The target is an Asp23/Gls24 family envelope stress response protein from Corynebacterium.

Target sequence: MPATSTPRAAPPLDPVPARRAMALARALLGVDGIAALHPGLFGEVALLYPRGRVPGLRVTPGPAPRLEVHVVVDFSAYRRPLSGLAATVRDVVRESGVDLPVDVVFADGTESPVTRRPPR

Starting antibody Fv, with heavy (HC) and light (LC) chains each numbered sequentially: VH: QVHLVQSGSELKKPGASVKVSCKASGYTFTSNSIKWVRQAPGQGLEWMGWIYLNDGETAYAQGFTGRFVFSLDTSVDTAFLEISSLKTEDTGIYYCATTVYEKISDDNVYIIADAVWGRGTLVTVSS VL: QSVLTQPPSASGTPGQSVNISCSGSSSNIGIFLVYWYQQLPGTAPKLLIYRKYRRPSGVPDRFSGSKSDTSASLAISGLRSEDEADYYCATWDLDTSDNLFGGGTKLTVL

Predicted starting complex, target first:
Amino acid sequence: MPATSTPRAAPPLDPVPARRAMALARALLGVDGIAALHPGLFGEVALLYPRGRVPGLRVTPGPAPRLEVHVVVDFSAYRRPLSGLAATVRDVVRESGVDLPVDVVFADGTESPVTRRPPR
Amino acid sequence: QVHLVQSGSELKKPGASVKVSCKASGYTFTSNSIKWVRQAPGQGLEWMGWIYLNDGETAYAQGFTGRFVFSLDTSVDTAFLEISSLKTEDTGIYYCATTVYEKISDDNVYIIADAVWGRGTLVTVSS
Amino acid sequence: QSVLTQPPSASGTPGQSVNISCSGSSSNIGIFLVYWYQQLPGTAPKLLIYRKYRRPSGVPDRFSGSKSDTSASLAISGLRSEDEADYYCATWDLDTSDNLFGGGTKLTVL
């Protein structure tokens, strides 16, 4: 919360709030062609909060932060160029109210459905 | 080409400390994370945690929140694992590892290209 | 307490196929993909990709992974003597927010 009587412009670099991150994760799991969010090869890809984690999302540090979105492609359901899926991911991020530039990581692919369980 | 070069073997007595280094080359040090993995003799792999290269934020796996400290020296692109109050059960090989990404589009679309591991540092703790 | 369970050993003869199992739970394998690591004697672990994606790590097609419910399996077809190694399954666990390795399976090629 700003401490001043005059609103400052929100820093464009603020972290993604936990509720917004969870809503974004659910929205991404609803996209045709996304089988799952990907927590990284070592479990390092997550937004970290005091009482939880949202796997598959990460904000890069530094003066120009970006949102990384790591996903598993469902090739049994998606037969179009990955650039189209990347565009859909960017649209979902924007529609979820996250105002960060997006890096899309197609971390893995599957030819079989996986169980989708949104983060709590 | 991403490489992780680890420091050499260490022989220590119980109660001493050790600092294992992991020097990164072939990518910008500040854009990724270093993960640490322990392997006791004849045993399996055990995640220890990771350190983010950009800001030094750490995450430790359960069981590694005490005597184990991850750190960075960005001036020489090197991550460190320090183990204090060494015990004989700390004997093992300590690996560092990282994920290699490949950009496949000017529109910031990536794939995972590989996982790169250092060759390991043997730490032996015996009286 | 979340655990991935593998048989401690497996064996096969050159040219045969072998499966290495990994048992978990609904909070890990039931949700997340399972990765397999190969560790040749005296070397660091190496990631196996159980199914190729456009830019694979170079793992031969004879390595493949599958999962059903809360279990996963690594299949190795056309066994070769160089496949003799330790194999580890790995996944993430939602309930503990932690990484898990299986205990490892030592594959012997007879």

All structures and binding outcomes here are computed, not measured.

## Design 1: LC 31 and 95

The LC edits are I to R at position 31 and D to S at position 95. LC I31 rests against target R117, and LC D95 forms a salt bridge with target R120. Engineered into the starting design, the pair is predicted to preserve binding. The new arginine only grazes target T115 and the serine finds no steady partner, so the old contacts seem dispensable. Neither edit is kept.

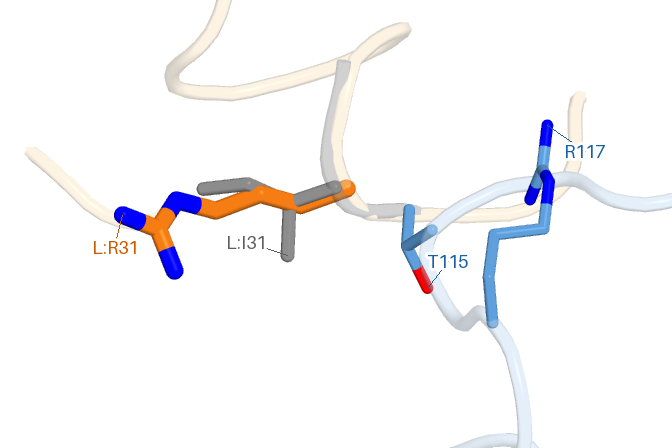
LC I to R at position 31 near target T115 and R117, with the old side chain gray, the new one orange and target residues blue. Each close-up shows one of several predicted models, with close polar atoms joined by dashes; a bond that most other predictions lack is treated as absent in the text.

## Design 2: HC 54

The edit is N to D at position 54 in CDR-H2, where the asparagine lies against target P61. What this does to predicted binding is strengthen it greatly. HC D54 stays on the proline and adds a salt bridge to target R58, as do HC D55 and E57. Aspartate probably completes an acidic cluster around the arginine without changing shape. This becomes the working design.

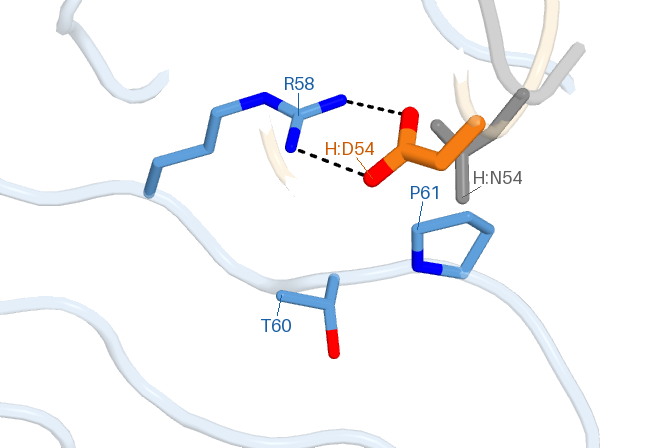
HC N to D at position 54, with target R58, T60 and P61.

## Design 3: HC 54 and LC 52

HC changes D to L at position 54, and LC changes K to N at position 52. The aspartate pairs with target R58, while the lysine touches target E111. When these edits are introduced, the modelled complex is far weaker. No reliable binding arrangement emerges. Each edit removes a charge facing an opposite one, so either could be responsible.

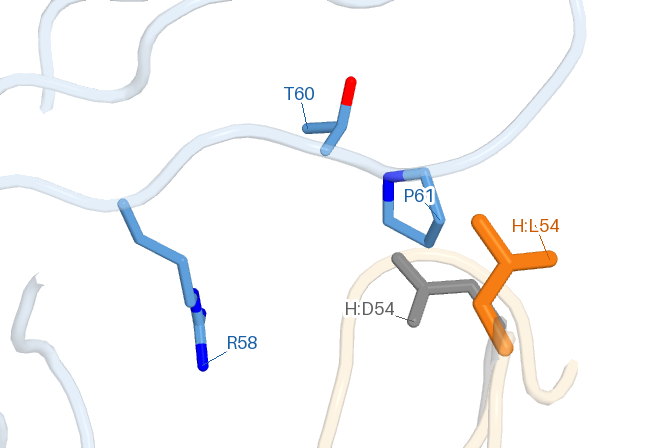
HC D to L at position 54, with target R58, T60 and P61.

## Design 4: HC 33 and LC 51

HC changes S to D at position 33, which brushes target E44, and LC changes R to K at position 51, which contacts target D108. Checked in silico, the pair looks like a large downgrade. HC D33 reaches target R58 but sits close to the negative E44, and HC Y52 loses its hold on that glutamate. LC K51 hardly reaches target D108. Repulsion and weakened contact may both contribute.

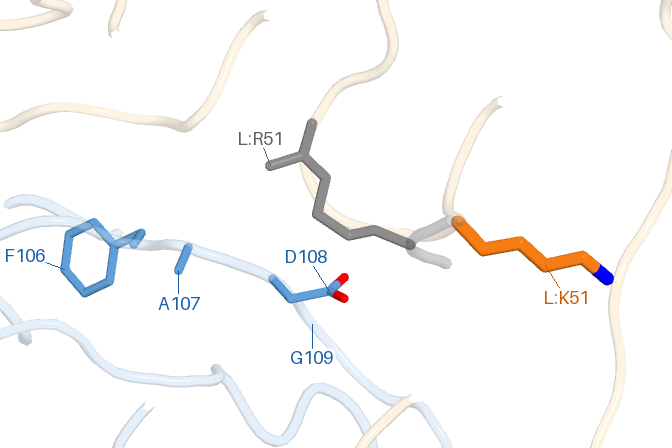
LC R to K at position 51, with target A107, D108 and G109.

## Design 5: HC 110 and LC 99

HC changes Y to L at position 110, and LC changes N to S at position 99. The CDR-H3 tyrosine covers target D103 and V105 and pairs backbone to backbone with V104 and F106. The asparagine touches target F42. With these edits, the binder is expected to bind about as before. Leucine retains the pairing and the target V105 contact, and serine hydrogen-bonds to the target F42 backbone, so the ring appears replaceable here. The working design stands.

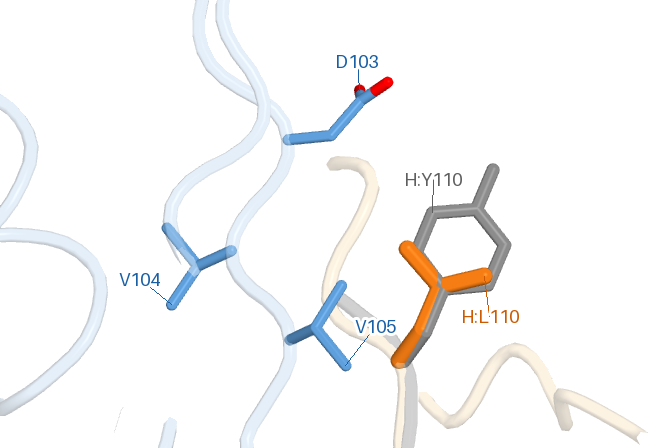
HC Y to L at position 110, with target D103, V104 and V105.

## Design 6: HC 110 and LC 33

HC changes Y to H at position 110, over target D103 and V105. LC changes L to E at position 33, against target V72 and D108. Engineered into the working design, the edits loosen predicted binding. Histidine keeps the tyrosine's contacts and hydrogen-bonds to target D103. The glutamate, however, leaves target V72 and crowds the negative D108, which loses its hydrogen bond to LC Y35. Repulsion is the likelier cause.

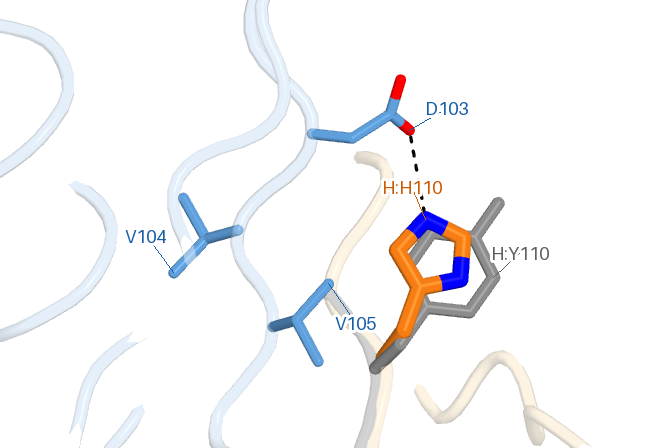
HC Y to H at position 110, with target D103, V104 and V105.

## Design 7: HC 54 and 110

The HC edits are D to K at position 54, paired with target R58, and Y to F at position 110, over target D103 and V105. What they do to computed binding is weaken it sharply. Phenylalanine reproduces the tyrosine's contacts, whereas HC K54 and D55 make no salt bridge to target R58. Reversing the charge beside the arginine probably explains most of the loss.

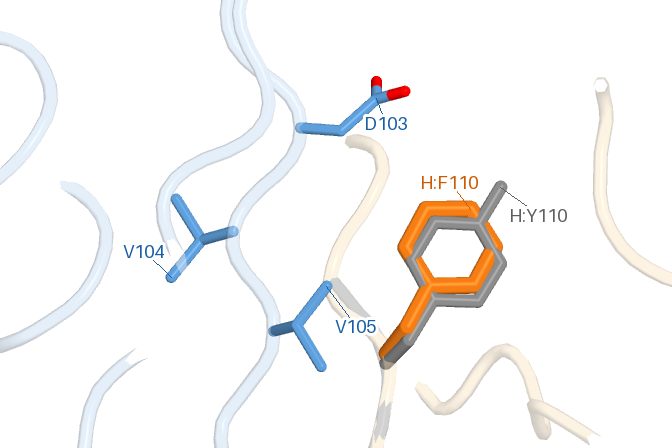
HC Y to F at position 110, with target D103, V104 and V105.

## Design 8: HC 54 and 109

The HC edits are D to E at position 54, again facing target R58, and V to I at position 109, which leans on target F106. When both are introduced, the predicted complex is weaker. Isoleucine adds contact with target S83 and A86, but HC positions 54, 55 and 57 all lose their salt bridges to target R58. Glutamate may have the charge for this site but too much length.

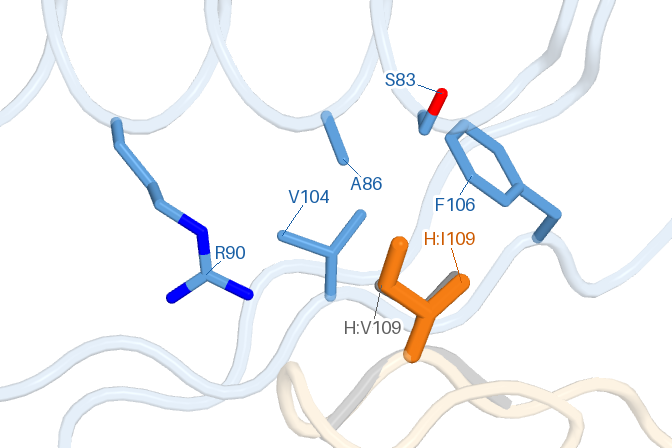
HC V to I at position 109, with target S83, A86 and F106.

## Design 9: LC 53 and 94

The LC edits are Y to F at position 53 and L to Y at position 94. The CDR-L2 tyrosine meets target F75, D108 and G109, while the leucine has no steady partner. Checked in silico, the pair looks like an upgrade. LC F53 settles among target V73, F75, L82 and F106, LC Y50 engages target A107 and D108, and LC Y94 skims target P55. A ring without a hydroxyl plausibly suits this hydrophobic patch, though neither edit is tested alone. Both enter the working design.

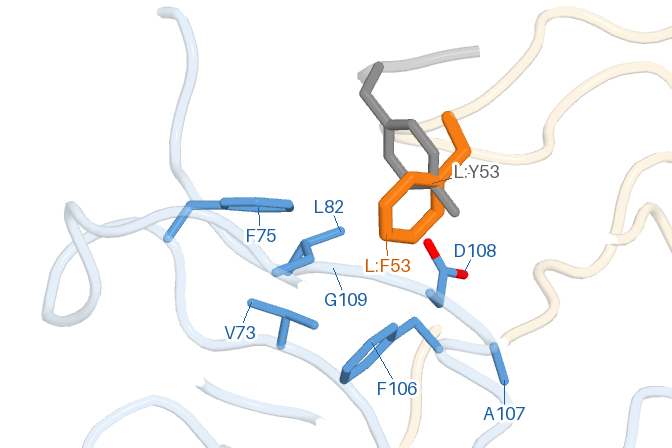
LC Y to F at position 53, with the old binder laid onto the new pose beside target V73, F75, L82 and F106.

## Design 10: HC 112 and LC 52

HC changes I to E at position 112, against target L41 and A107. LC changes K to N at position 52, which now touches target F75 and G109 and forms a salt bridge with E111. So edited, the binder is predicted to bind much less readily. The glutamate hydrogen-bonds to target H38, while the asparagine only brushes target T110. Losing the lysine's reach and charge is a likely cost, though the new acid could also matter.

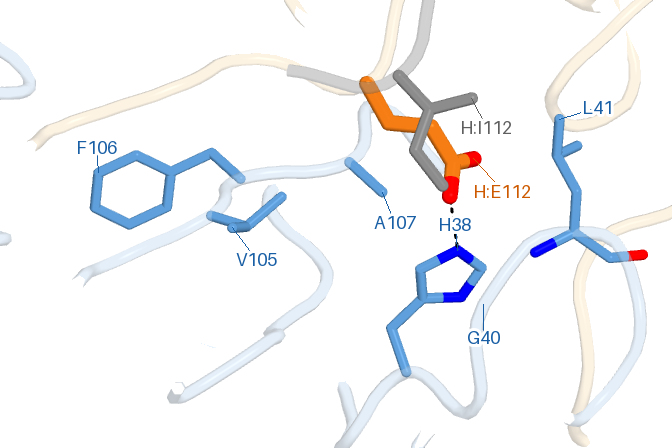
HC I to E at position 112, with target H38, L41 and A107.

## Design 11: LC 52 and 97

The LC edits are K to N at position 52, paired with target E111, and S to G at position 97, beside target R53. Engineered into the working design, they greatly loosen modelled binding. The binder shifts, LC N52 has no lasting contact, and LC Y50 leaves target A107 and D108. Glycine makes a backbone hydrogen bond to target R53. Suspicion again falls on the missing lysine.

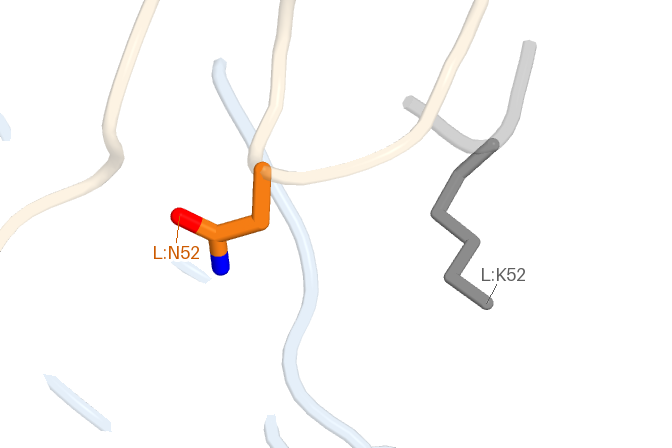
LC K to N at position 52, with the old binder laid onto the new pose and no target residue close enough to draw.

## Design 12: HC 97 and LC 50

HC changes A to V at position 97, against target F42. LC changes Y to H at position 50, a framework residue contacting target A107 and D108. What this does to predicted binding is leave it about as is. Valine still meets target F42, but histidine scarcely reaches target D108, and LC K52 loses its salt bridge. The contacts do not explain why this is tolerated. Neither edit is kept.

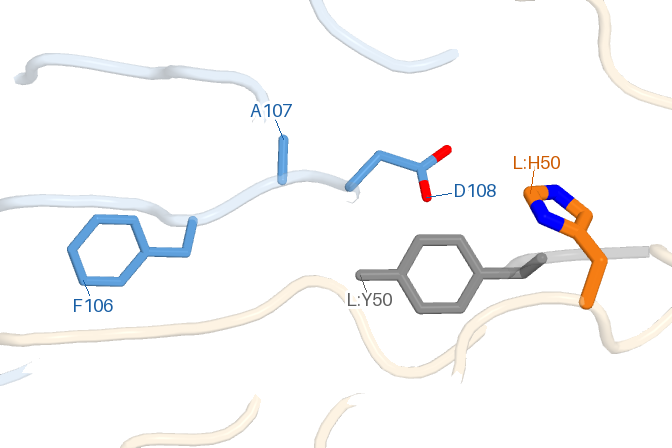
LC Y to H at position 50, with target F106, A107 and D108.

## Design 13: HC 110 and LC 98

HC changes Y to T at position 110, over target D103 and V105, and LC changes D to N at position 98, which has no steady contact. When these are introduced, the computed complex is far weaker. Threonine keeps only the backbone pairing, LC N98 remains unengaged, and LC Y50 loses its contacts. Unlike leucine, threonine may be too small to cover target V105, although an indirect LC effect is possible.

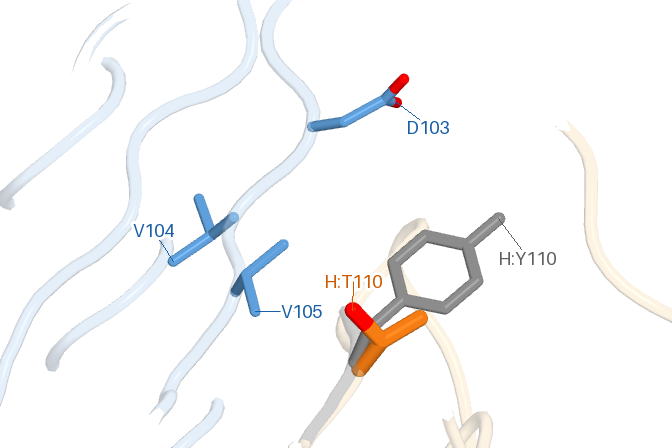
HC Y to T at position 110, with target D103, V104 and V105.

## Design 14: HC 112

The sole edit is I to E at HC position 112, against target L41 and A107. Checked in silico, it looks like a wash. Glutamate hydrogen-bonds to target H38 and the F106 backbone, perhaps offsetting hydrogen bonds lost by LC Y35 and Y50. The edit is not kept, but it points to LC position 52 as the main problem in design 10.

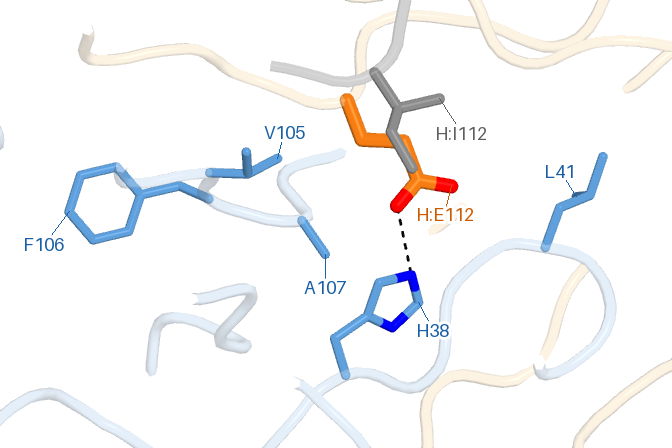
HC I to E at position 112, with target H38, L41, F106 and A107.

## Design 15: LC 32 and 92

The LC edits are F to N at position 32 and W to V at position 92. Both rings touch target P39, and the tryptophan also meets G43, R53 and P55. With these edits, the binder is expected to bind more readily. Both replacements retain target P39, and valine reaches target F42. LC Y94 gains a hydrogen bond to the target R117 backbone, and LC T96 one to target R53. Less bulk may let CDR-L3 settle closer. The pair joins the working design.

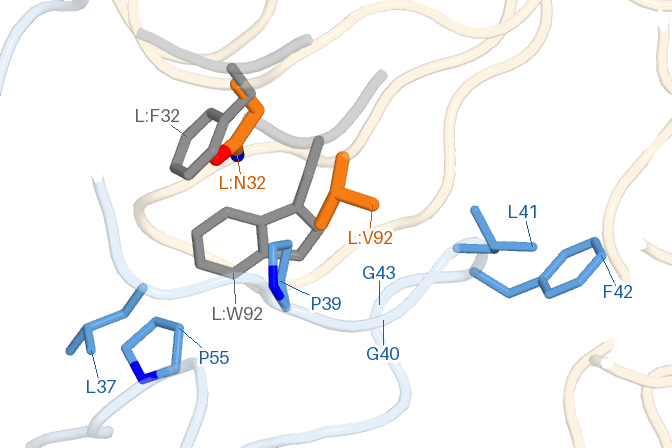
LC W to V at position 92 and F to N at position 32, with target P39, F42, G43 and P55.

## Design 16: HC 52 and 110

The HC edits are Y to F at position 52 and Y to N at position 110. The first tyrosine touches target R58 and hydrogen-bonds to the E44 backbone, while the second covers target D103 and V105. Engineered into the working design, the pair loosens predicted binding. Phenylalanine loses the hydrogen bond, and asparagine keeps only the backbone pairing. Either loss could account for the decline.

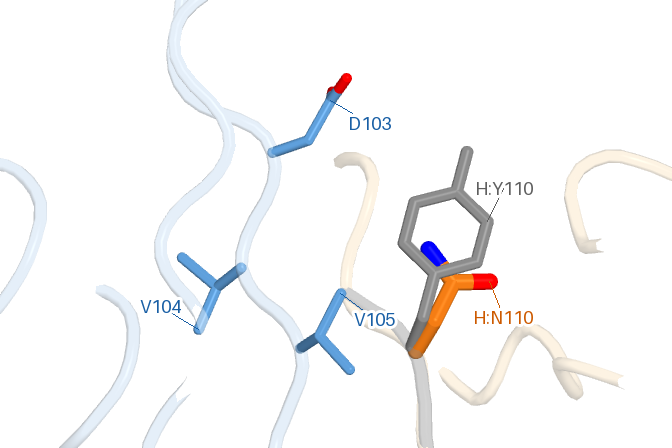
HC Y to N at position 110, with target D103, V104 and V105.

## What the predictions favor

Design 15 is the best overall, with a confidently modelled interface and far better predicted binding than the start. It carries HC D54 and LC N32, F53, V92 and Y94.

Final sequence: VH: QVHLVQSGSELKKPGASVKVSCKASGYTFTSNSIKWVRQAPGQGLEWMGWIYLDDGETAYAQGFTGRFVFSLDTSVDTAFLEISSLKTEDTGIYYCATTVYEKISDDNVYIIADAVWGRGTLVTVSS VL: QSVLTQPPSASGTPGQSVNISCSGSSSNIGINLVYWYQQLPGTAPKLLIYRKFRRPSGVPDRFSGSKSDTSASLAISGLRSEDEADYYCATVDYDTSDNLFGGGTKLTVL

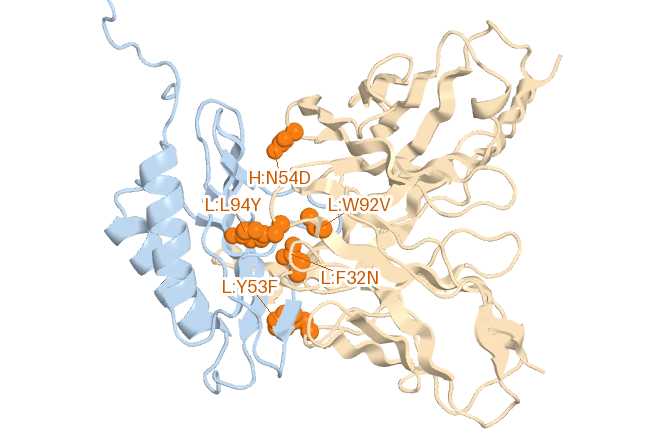
The whole final complex, with the target pale blue, the binder pale orange and side chains that differ from the start as orange spheres.

The predictions most clearly favor aspartate at HC 54, facing target R58 alongside HC D55. They also favor CDR-H3 pairing with the backbone of target V104 and F106, with a sizeable hydrophobic or aromatic side chain at HC 110 over target V105. Salt bridges from HC K35 to target E44 and HC D107 to target R90 remain, though neither position is varied.

On the LC, the predictions favor lysine at 52 near target F75 and E111, phenylalanine at 53 in the hydrophobic patch with tyrosine at 94, and smaller residues at 32 and 92 around target P39. These preferences come from paired edits.

They disfavor acids at HC 33 and LC 33, beside target E44 and D108, as well as leucine, lysine or glutamate at HC 54, small polar residues at HC 110, and asparagine at LC 52.